The target is a recombinase, with the sequence: MKGAPVTKAQQAYWSLLCDHVGCIACRADDRLNNWCSVHHIEGRTKPDAHWLVLPLCAPHHQGTGGNVIAVHINKFRFEQRYGAQLELLRQCAEILAAKGFVLPDPVPGILASLPDTRGVTRCEL

The starting antibody Fv is: VH: QVQLVQSGAEVKKPGASVKVSCKASGYTSSSDSFHWVRQAPGQGLEWMGRIGYNPGNTKYAPRLQDRVTMTRDTSTSTVYMELSSLRSEDTAVYYCARRDYIDFEYQDYWGQGTTVTVSS VL: DVVMTQSPLSLPVTLGQPASISCKSSQSLLHGGGNSDLNWFQQRPGQSPRRLIYEYSNRSSGVPDRFSGSGSGTDFTLKISRVEAEDVGVYYCMQTHQESRTFGQGTRLEIK

Structure prediction before any mutation:
Amino acid sequence: MKGAPVTKAQQAYWSLLCDHVGCIACRADDRLNNWCSVHHIEGRTKPDAHWLVLPLCAPHHQGTGGNVIAVHINKFRFEQRYGAQLELLRQCAEILAAKGFVLPDPVPGILASLPDTRGVTRCEL
Amino acid sequence: QVQLVQSGAEVKKPGASVKVSCKASGYTSSSDSFHWVRQAPGQGLEWMGRIGYNPGNTKYAPRLQDRVTMTRDTSTSTVYMELSSLRSEDTAVYYCARRDYIDFEYQDYWGQGTTVTVSS
Amino acid sequence: DVVMTQSPLSLPVTLGQPASISCKSSQSLLHGGGNSDLNWFQQRPGQSPRRLIYEYSNRSSGVPDRFSGSGSGTDFTLKISRVEAEDVGVYYCMQTHQESRTFGQGTRLEIK
């Protein structure tokens, strides 16, 4: 199955993520790393695929050595460490909004329709 | 504006445990990470560990990992550091610190420090 | 662990003169994009530490522009262009390249 081409609006959103959020996994580790690319949470073929993305550095995205957990190498361990990918997406949007960026039109609606996963991975009090 | 307020000074005997609390006010998001850093009298800073927003994102300094436990209570915006099997070398001021998750250019928030004295 | 080595450990400086503190890491702190995971902290007498520099060269908010960071990879420098009385304290480098953070030993800056 072949996904839609990336639009200019989607590429601009990807640039906001990489430039102003940076690698969301590095950020969760209290490191700032803007040298990143986007990772498609649900693959590239769904209608909203190019909006359902995370900014990740190459080590967290593809695995380039060291002690980091890459989502493409072990999705389960990545999510065990960093939480659900949809929750990370909400955090990216929260960061952009807090920095004063207006999210592109589809994103707020997409985020509002996502399941609430905040309690599942963070409720081990 | 965020403030971190730590629990009061503790005096302990060797072999005991201590649990220090750090309460954040003026901020309720669970997305931030908290660090614990200690400083023995007249010595430098030693990083003890970090507790992240996700429980699986907790990391301890290797030298302490078998004796330290960090927990958080998001309902009260409080983090805890518990150090067991105390030794006289654990006498220090213990700081909690929180980095601004949204914008790393802003200053960190640091607690006032908690003095833990371990003496026989 | 990444070992962070500072020099000098004691730095007496005349008011208004420059100061320079070196920090060396036991392994490269470089990540993609040419930035390094190196931070500088200041601890004034009787106070909690505060961050001066993040990502080796960026000043944190509210830090005077007389403070600057430079270096790459394993060798880093904190410079104060003109030391003021309020700069008295201990300065620490800290790496965030590894999950287990480590500080340098500290450099005590004093006015002579």

Numbering runs sequentially along each chain. Antibody residues are marked heavy or light, and all others belong to the target. The structures are modeled, so read every effect on binding as a prediction.

The site centers on a charged stretch, R27 to L32, where a helix runs into a loop. Nearby helices present R81, Q91 and I95. At the start, heavy Y101, I102 and F104 in CDR-H3 lie against this stretch and I95, while light D37 and light E99 form salt bridges with R31 and R81, respectively. Each variant is built on the best design so far, called the template.

Variant 1 combines heavy S29->Y, P55->M and F104->P and is far inferior by the score. Heavy Y29 reaches E94 and heavy M55 grazes the R118 loop. Proline, however, gives up the phenylalanine's packing against D30, R31 and L32, a plausible reason that the pose shifts.

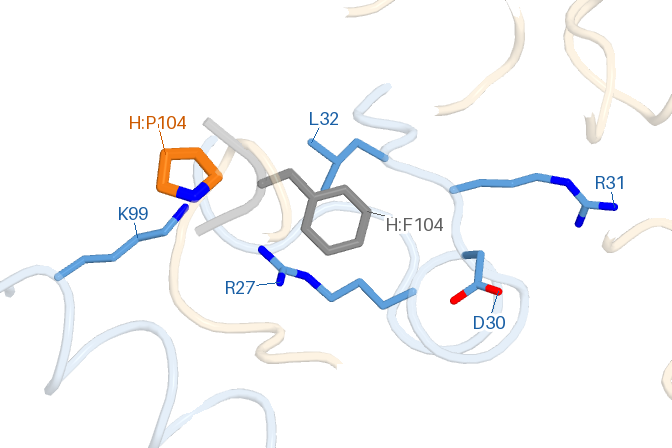
Heavy F104->P is shown with the old side chain gray, the new one orange, and target R27, D30, R31, L32 and K99 blue. Throughout, dashed lines are the polar contacts of just the one model drawn; a bond that most other predictions lack is treated as absent in the text.

Variant 2, with heavy S30->R, heavy N57->W and light R101->G, is also far inferior. Heavy N57 had hydrogen-bonded to R81, whereas neither new heavy-chain residue holds a contact. The antibody adopts a different pose, which obscures the individual effects.

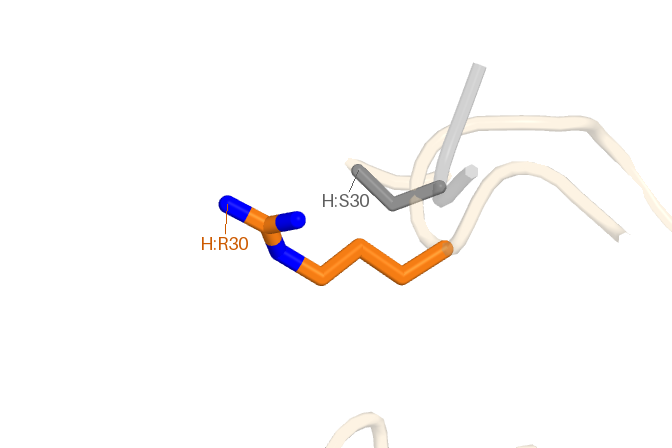
Heavy S30->R is shown with the old binder laid onto the new pose and no target residue close enough to draw.

Variant 3 pairs heavy N57->R with light D37->I, and the score rates it far inferior. Heavy R57 leaves R81 for the Q80 backbone and G83. Light I37 still touches R31 but cannot form a salt bridge. Either lost polar link could contribute.

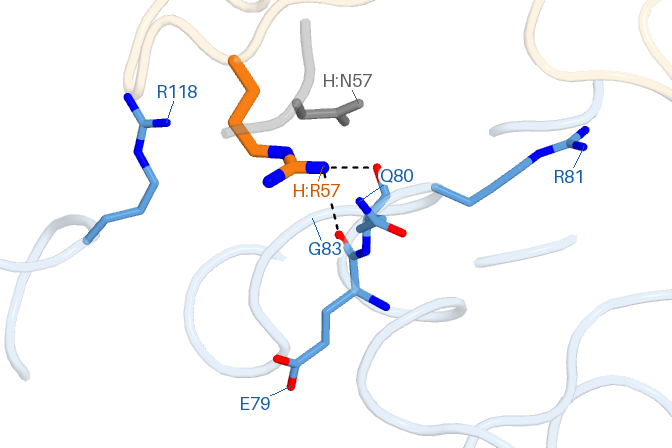
Heavy N57->R appears near target Q80, R81 and G83, with the old binder laid onto the new pose.

Variant 4 brings heavy S31->Y and light G32->Q. It is superior by the score and becomes the template. Where serine only brushed Q91, tyrosine lies against Q91 and E94 and hydrogen-bonds to E87 and E94. Light Q32 makes only glancing contacts, so the tyrosine's reach is the likelier explanation, although the pose also shifts.

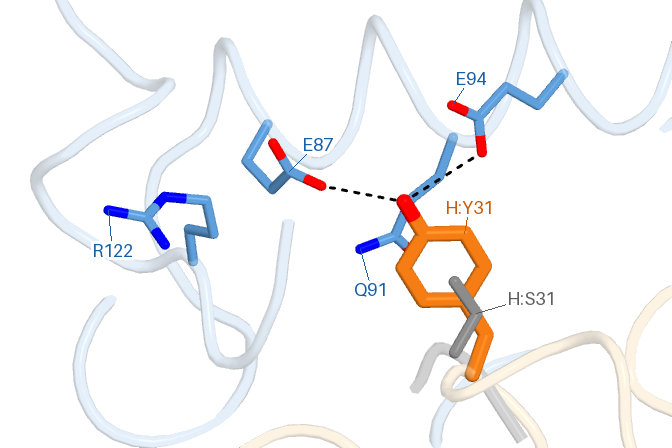
Heavy S31->Y is shown with target E87, Q91 and E94.

Variant 5, heavy D103->N with light N35->R, leaves the score about level, and the template stays. The salt bridge from heavy D103 to K99 becomes a hydrogen bond, while light position 35 remains out of steady contact. That charge pair appears dispensable.

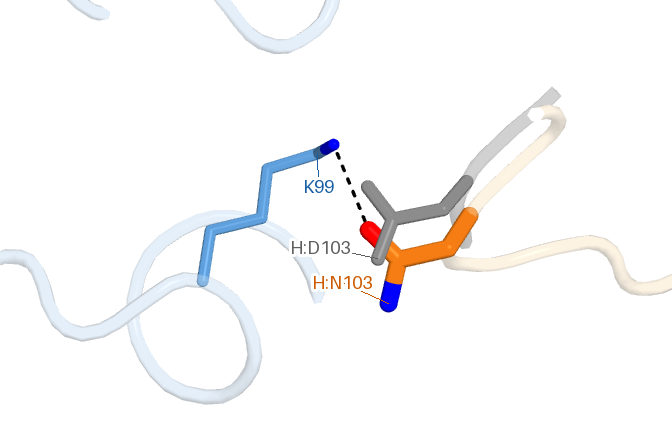
Heavy D103->N is shown beside target K99.

Variant 6 carries heavy N54->Q, light Q32->M and light T96->D. It roughly ties the template and is not kept. Heavy Q54 rests against R81 to G83 but loses asparagine's bonds to the Q80 and R81 backbone. Light M32 meets W35 and light D96 makes a backbone hydrogen bond to R31, so gains and losses may cancel.

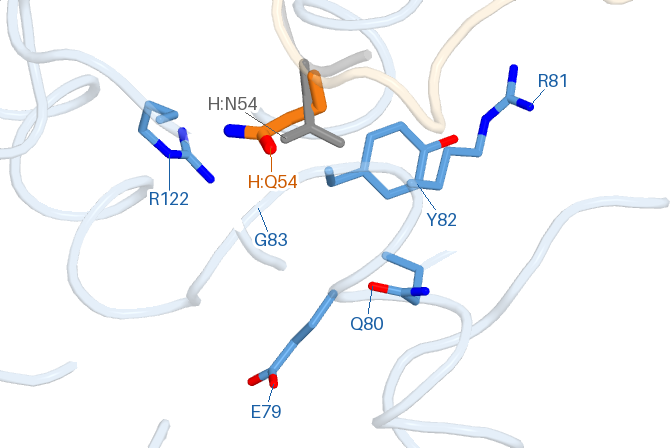
Heavy N54->Q appears alongside target Q80, R81, Y82 and G83.

Variant 7 makes heavy Y101->F and light D37->Y. It proves superior, and both substitutions carry forward. Without the hydroxyl, heavy F101 loses a hydrogen bond to Q91 but nestles among I24, R27, Q91 and I95. Light D37 had no steady contact in the template, whereas tyrosine lies against R31 and bonds to the L32 backbone. Both rings plausibly improve the fit.

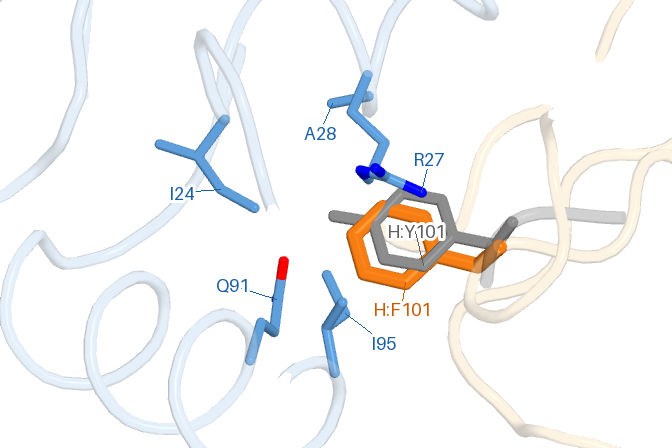
Heavy Y101->F is shown among target I24, R27, Q91 and I95.

Variant 8, heavy Y53->H with heavy F101->S, is far inferior to this template. Histidine loses tyrosine's bond to the R118 backbone. Serine keeps the backbone bond to R27 and adds a bond to Q91, but the ring's packing is gone. A hydrogen bond seems poor compensation for buried nonpolar surface here.

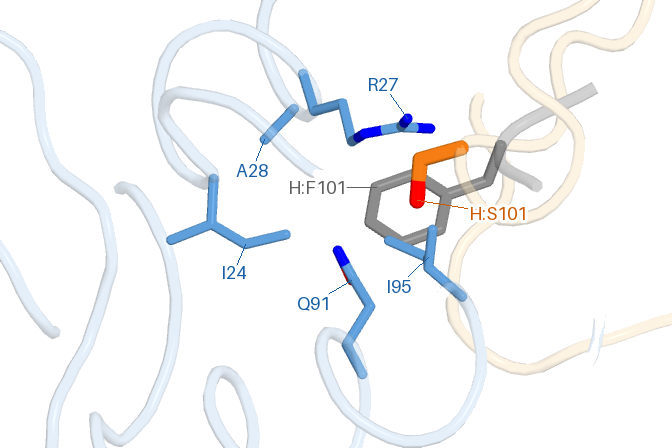
Heavy F101->S is shown among target I24, R27, Q91 and I95.

Variant 9 introduces heavy Y53->L, heavy N54->L and light G33->F, with a far inferior score. Leucine side chains cannot hydrogen-bond, and the links to the R118, Q80 and R81 backbone disappear. New packing, by heavy L54 near R118 and light F33 against W35, apparently cannot replace them.

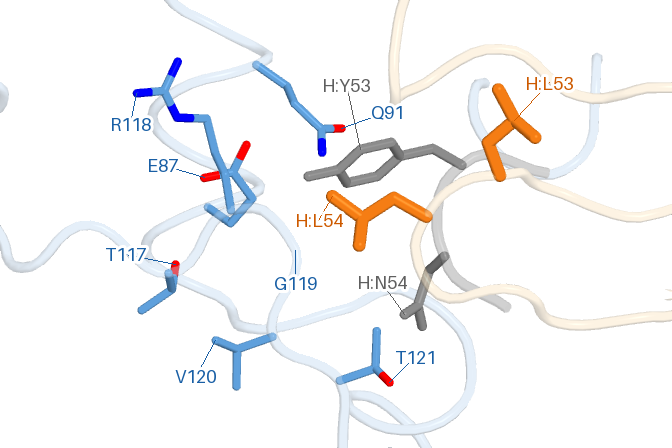
Heavy N54->L and Y53->L appear with target E87, Q91, R118 and G119.

Variant 10 has heavy P55->A, light E99->A and light R101->K and is inferior by the score. Light K101 preserves a bond to the D29 backbone, and heavy A55 scarcely reaches the target. The lost salt bridge from light E99 to R81 is a likely cost, though CDR-H2 contacts also rearrange.

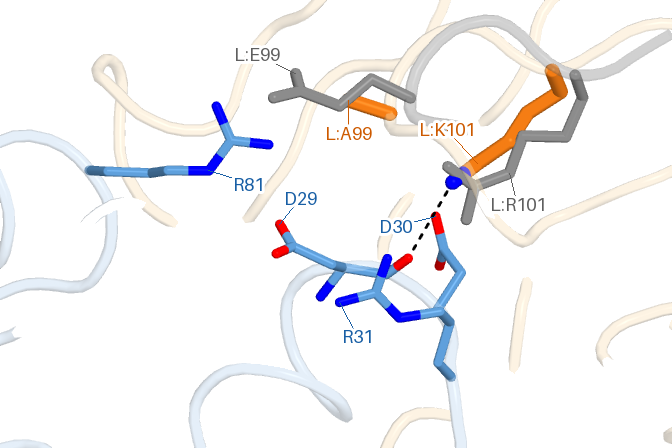
Light R101->K and E99->A are shown with target D29, D30, R31 and R81.

Variant 11 combines heavy Y31->L, heavy I102->N and light T96->W and comes out far inferior. Heavy L31 keeps Q91 but loses E87 and E94, and polar heavy N102 gives up I95. Light W96 trades a backbone bond for packing against D30 and R31. A looser hold on the helix bearing I95 may explain the result.

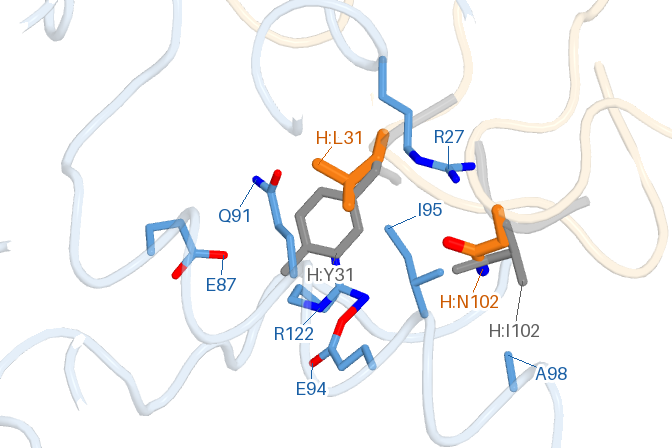
Heavy I102->N and Y31->L appear with target R27, E87, Q91, E94 and I95.

Variant 12, heavy I102->L with heavy E105->N, scores about the same as the template and is set aside. Leucine keeps I95 and adds E94 and A98, while asparagine gives up glutamate's salt bridges to R27 and K99. Either the effects offset each other or neither matters much.

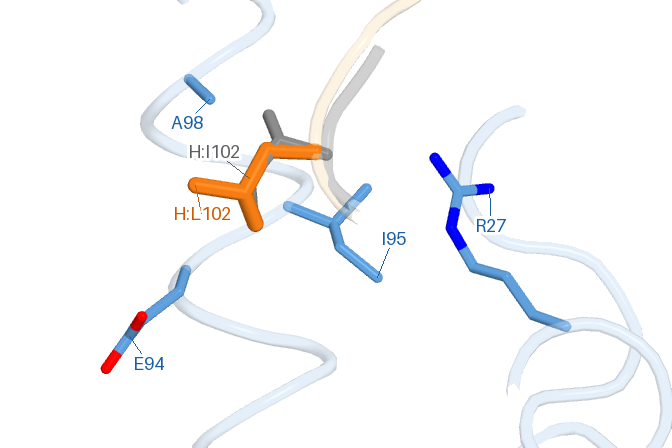
Heavy I102->L is shown with target E94, I95 and A98.

Variant 13 pairs heavy H35->N with heavy F101->T and is far inferior by the score. Asparagine loses histidine's hydrogen bond to D30. Threonine, like serine earlier, bonds to Q91 without replacing the ring's packing. Both cases suggest a need for bulk at heavy 101, though neither isolates it.

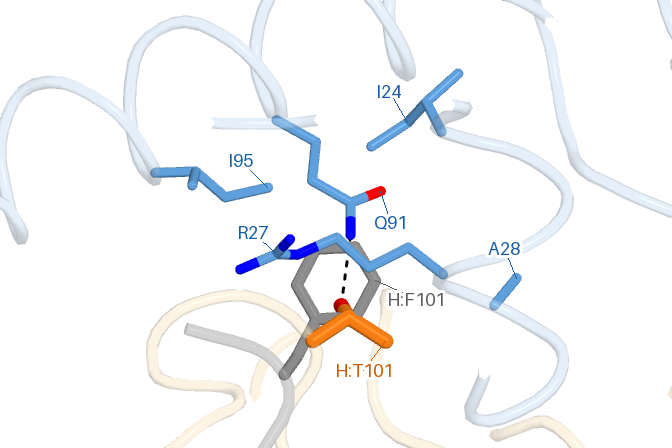
Heavy F101->T is shown among target I24, R27, Q91 and I95.

Variant 14 joins heavy D103->N, heavy E105->Y and light N35->R. Superior by the score, it becomes the template. Heavy N103 and light R35 hold no steady contact, and heavy Y105 only grazes D30 where glutamate had two salt bridges, so direct contacts do not explain the gain. The effect may be indirect, since heavy R99 now bonds to the R27 backbone and pairs with D30. Variant 5 points toward the tyrosine as the difference, but it used an earlier template.

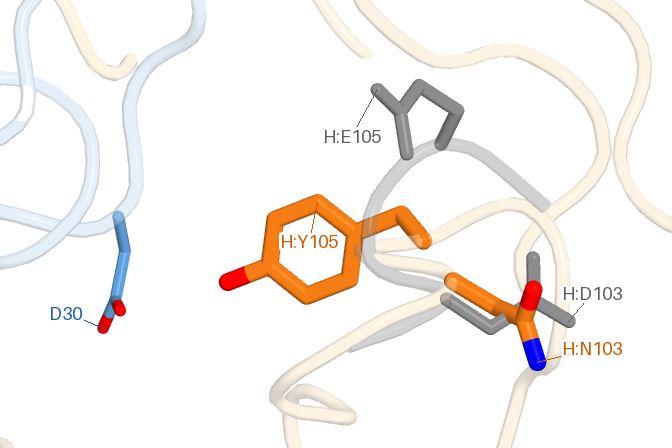
Heavy E105->Y and D103->N appear with target D30, with the old binder laid onto the new pose.

Variant 15, with heavy Y53->F, heavy N57->L and light G33->I, is far inferior. Heavy L57 still touches R81 but loses hydrogen bonds to A28, D29 and R81, and heavy F53 no longer holds R118. Light I33 gains N33 and W35, which again seems too little to offset losses in CDR-H2.

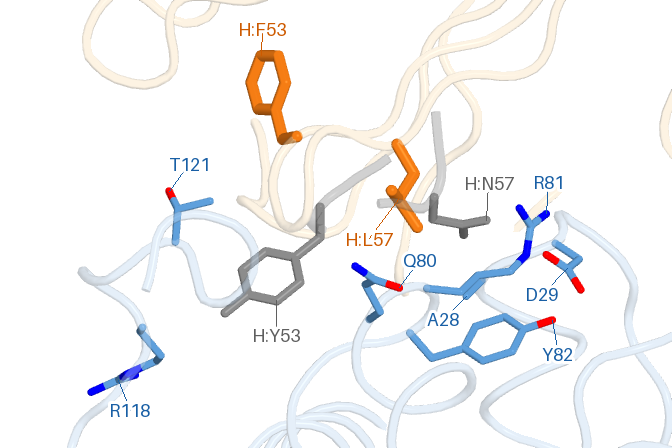
Heavy N57->L and Y53->F are shown with target A28, D29, R81 and R118.

The best design is variant 14, far superior to the start by the score and with a confidently predicted interface. It carries heavy S31->Y, Y101->F, D103->N and E105->Y, plus light G32->Q, N35->R and D37->Y.

Its sequence is: VH: QVQLVQSGAEVKKPGASVKVSCKASGYTSSYDSFHWVRQAPGQGLEWMGRIGYNPGNTKYAPRLQDRVTMTRDTSTSTVYMELSSLRSEDTAVYYCARRDFINFYYQDYWGQGTTVTVSS VL: DVVMTQSPLSLPVTLGQPASISCKSSQSLLHQGGRSYLNWFQQRPGQSPRRLIYEYSNRSSGVPDRFSGSGSGTDFTLKISRVEAEDVGVYYCMQTHQESRTFGQGTRLEIK

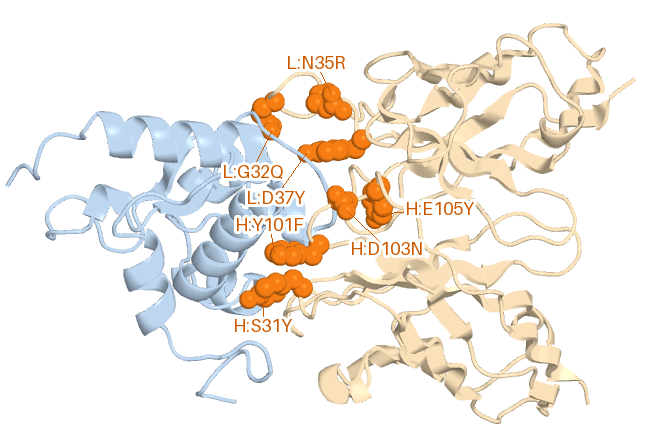
The final complex shows the target in pale blue, the binder in pale orange, and side chains that differ from the start as orange spheres.

Because the substitutions came in groups, the preferences of single positions are inferences. Along the target helix from E87 to A98, the predictions favor tyrosine at heavy 31, phenylalanine at heavy 101 and an aliphatic residue at heavy 102. Around R31 and L32, they favor aromatic rings at heavy 104 and light 37.

The remaining core contacts call for polar partners. Heavy H35, R50 and R99 serve the acidic D29 and D30 patch, and light E99 pairs with R81. The short amides of heavy N54 and N57 hydrogen-bond around R81, while heavy Y53 reaches R118. The predictions argue against small polar residues at heavy 101, proline at heavy 104, and bulky or nonpolar replacements at heavy 57. They also disfavor giving up CDR-H2 hydrogen bonds in exchange for extra packing near W35.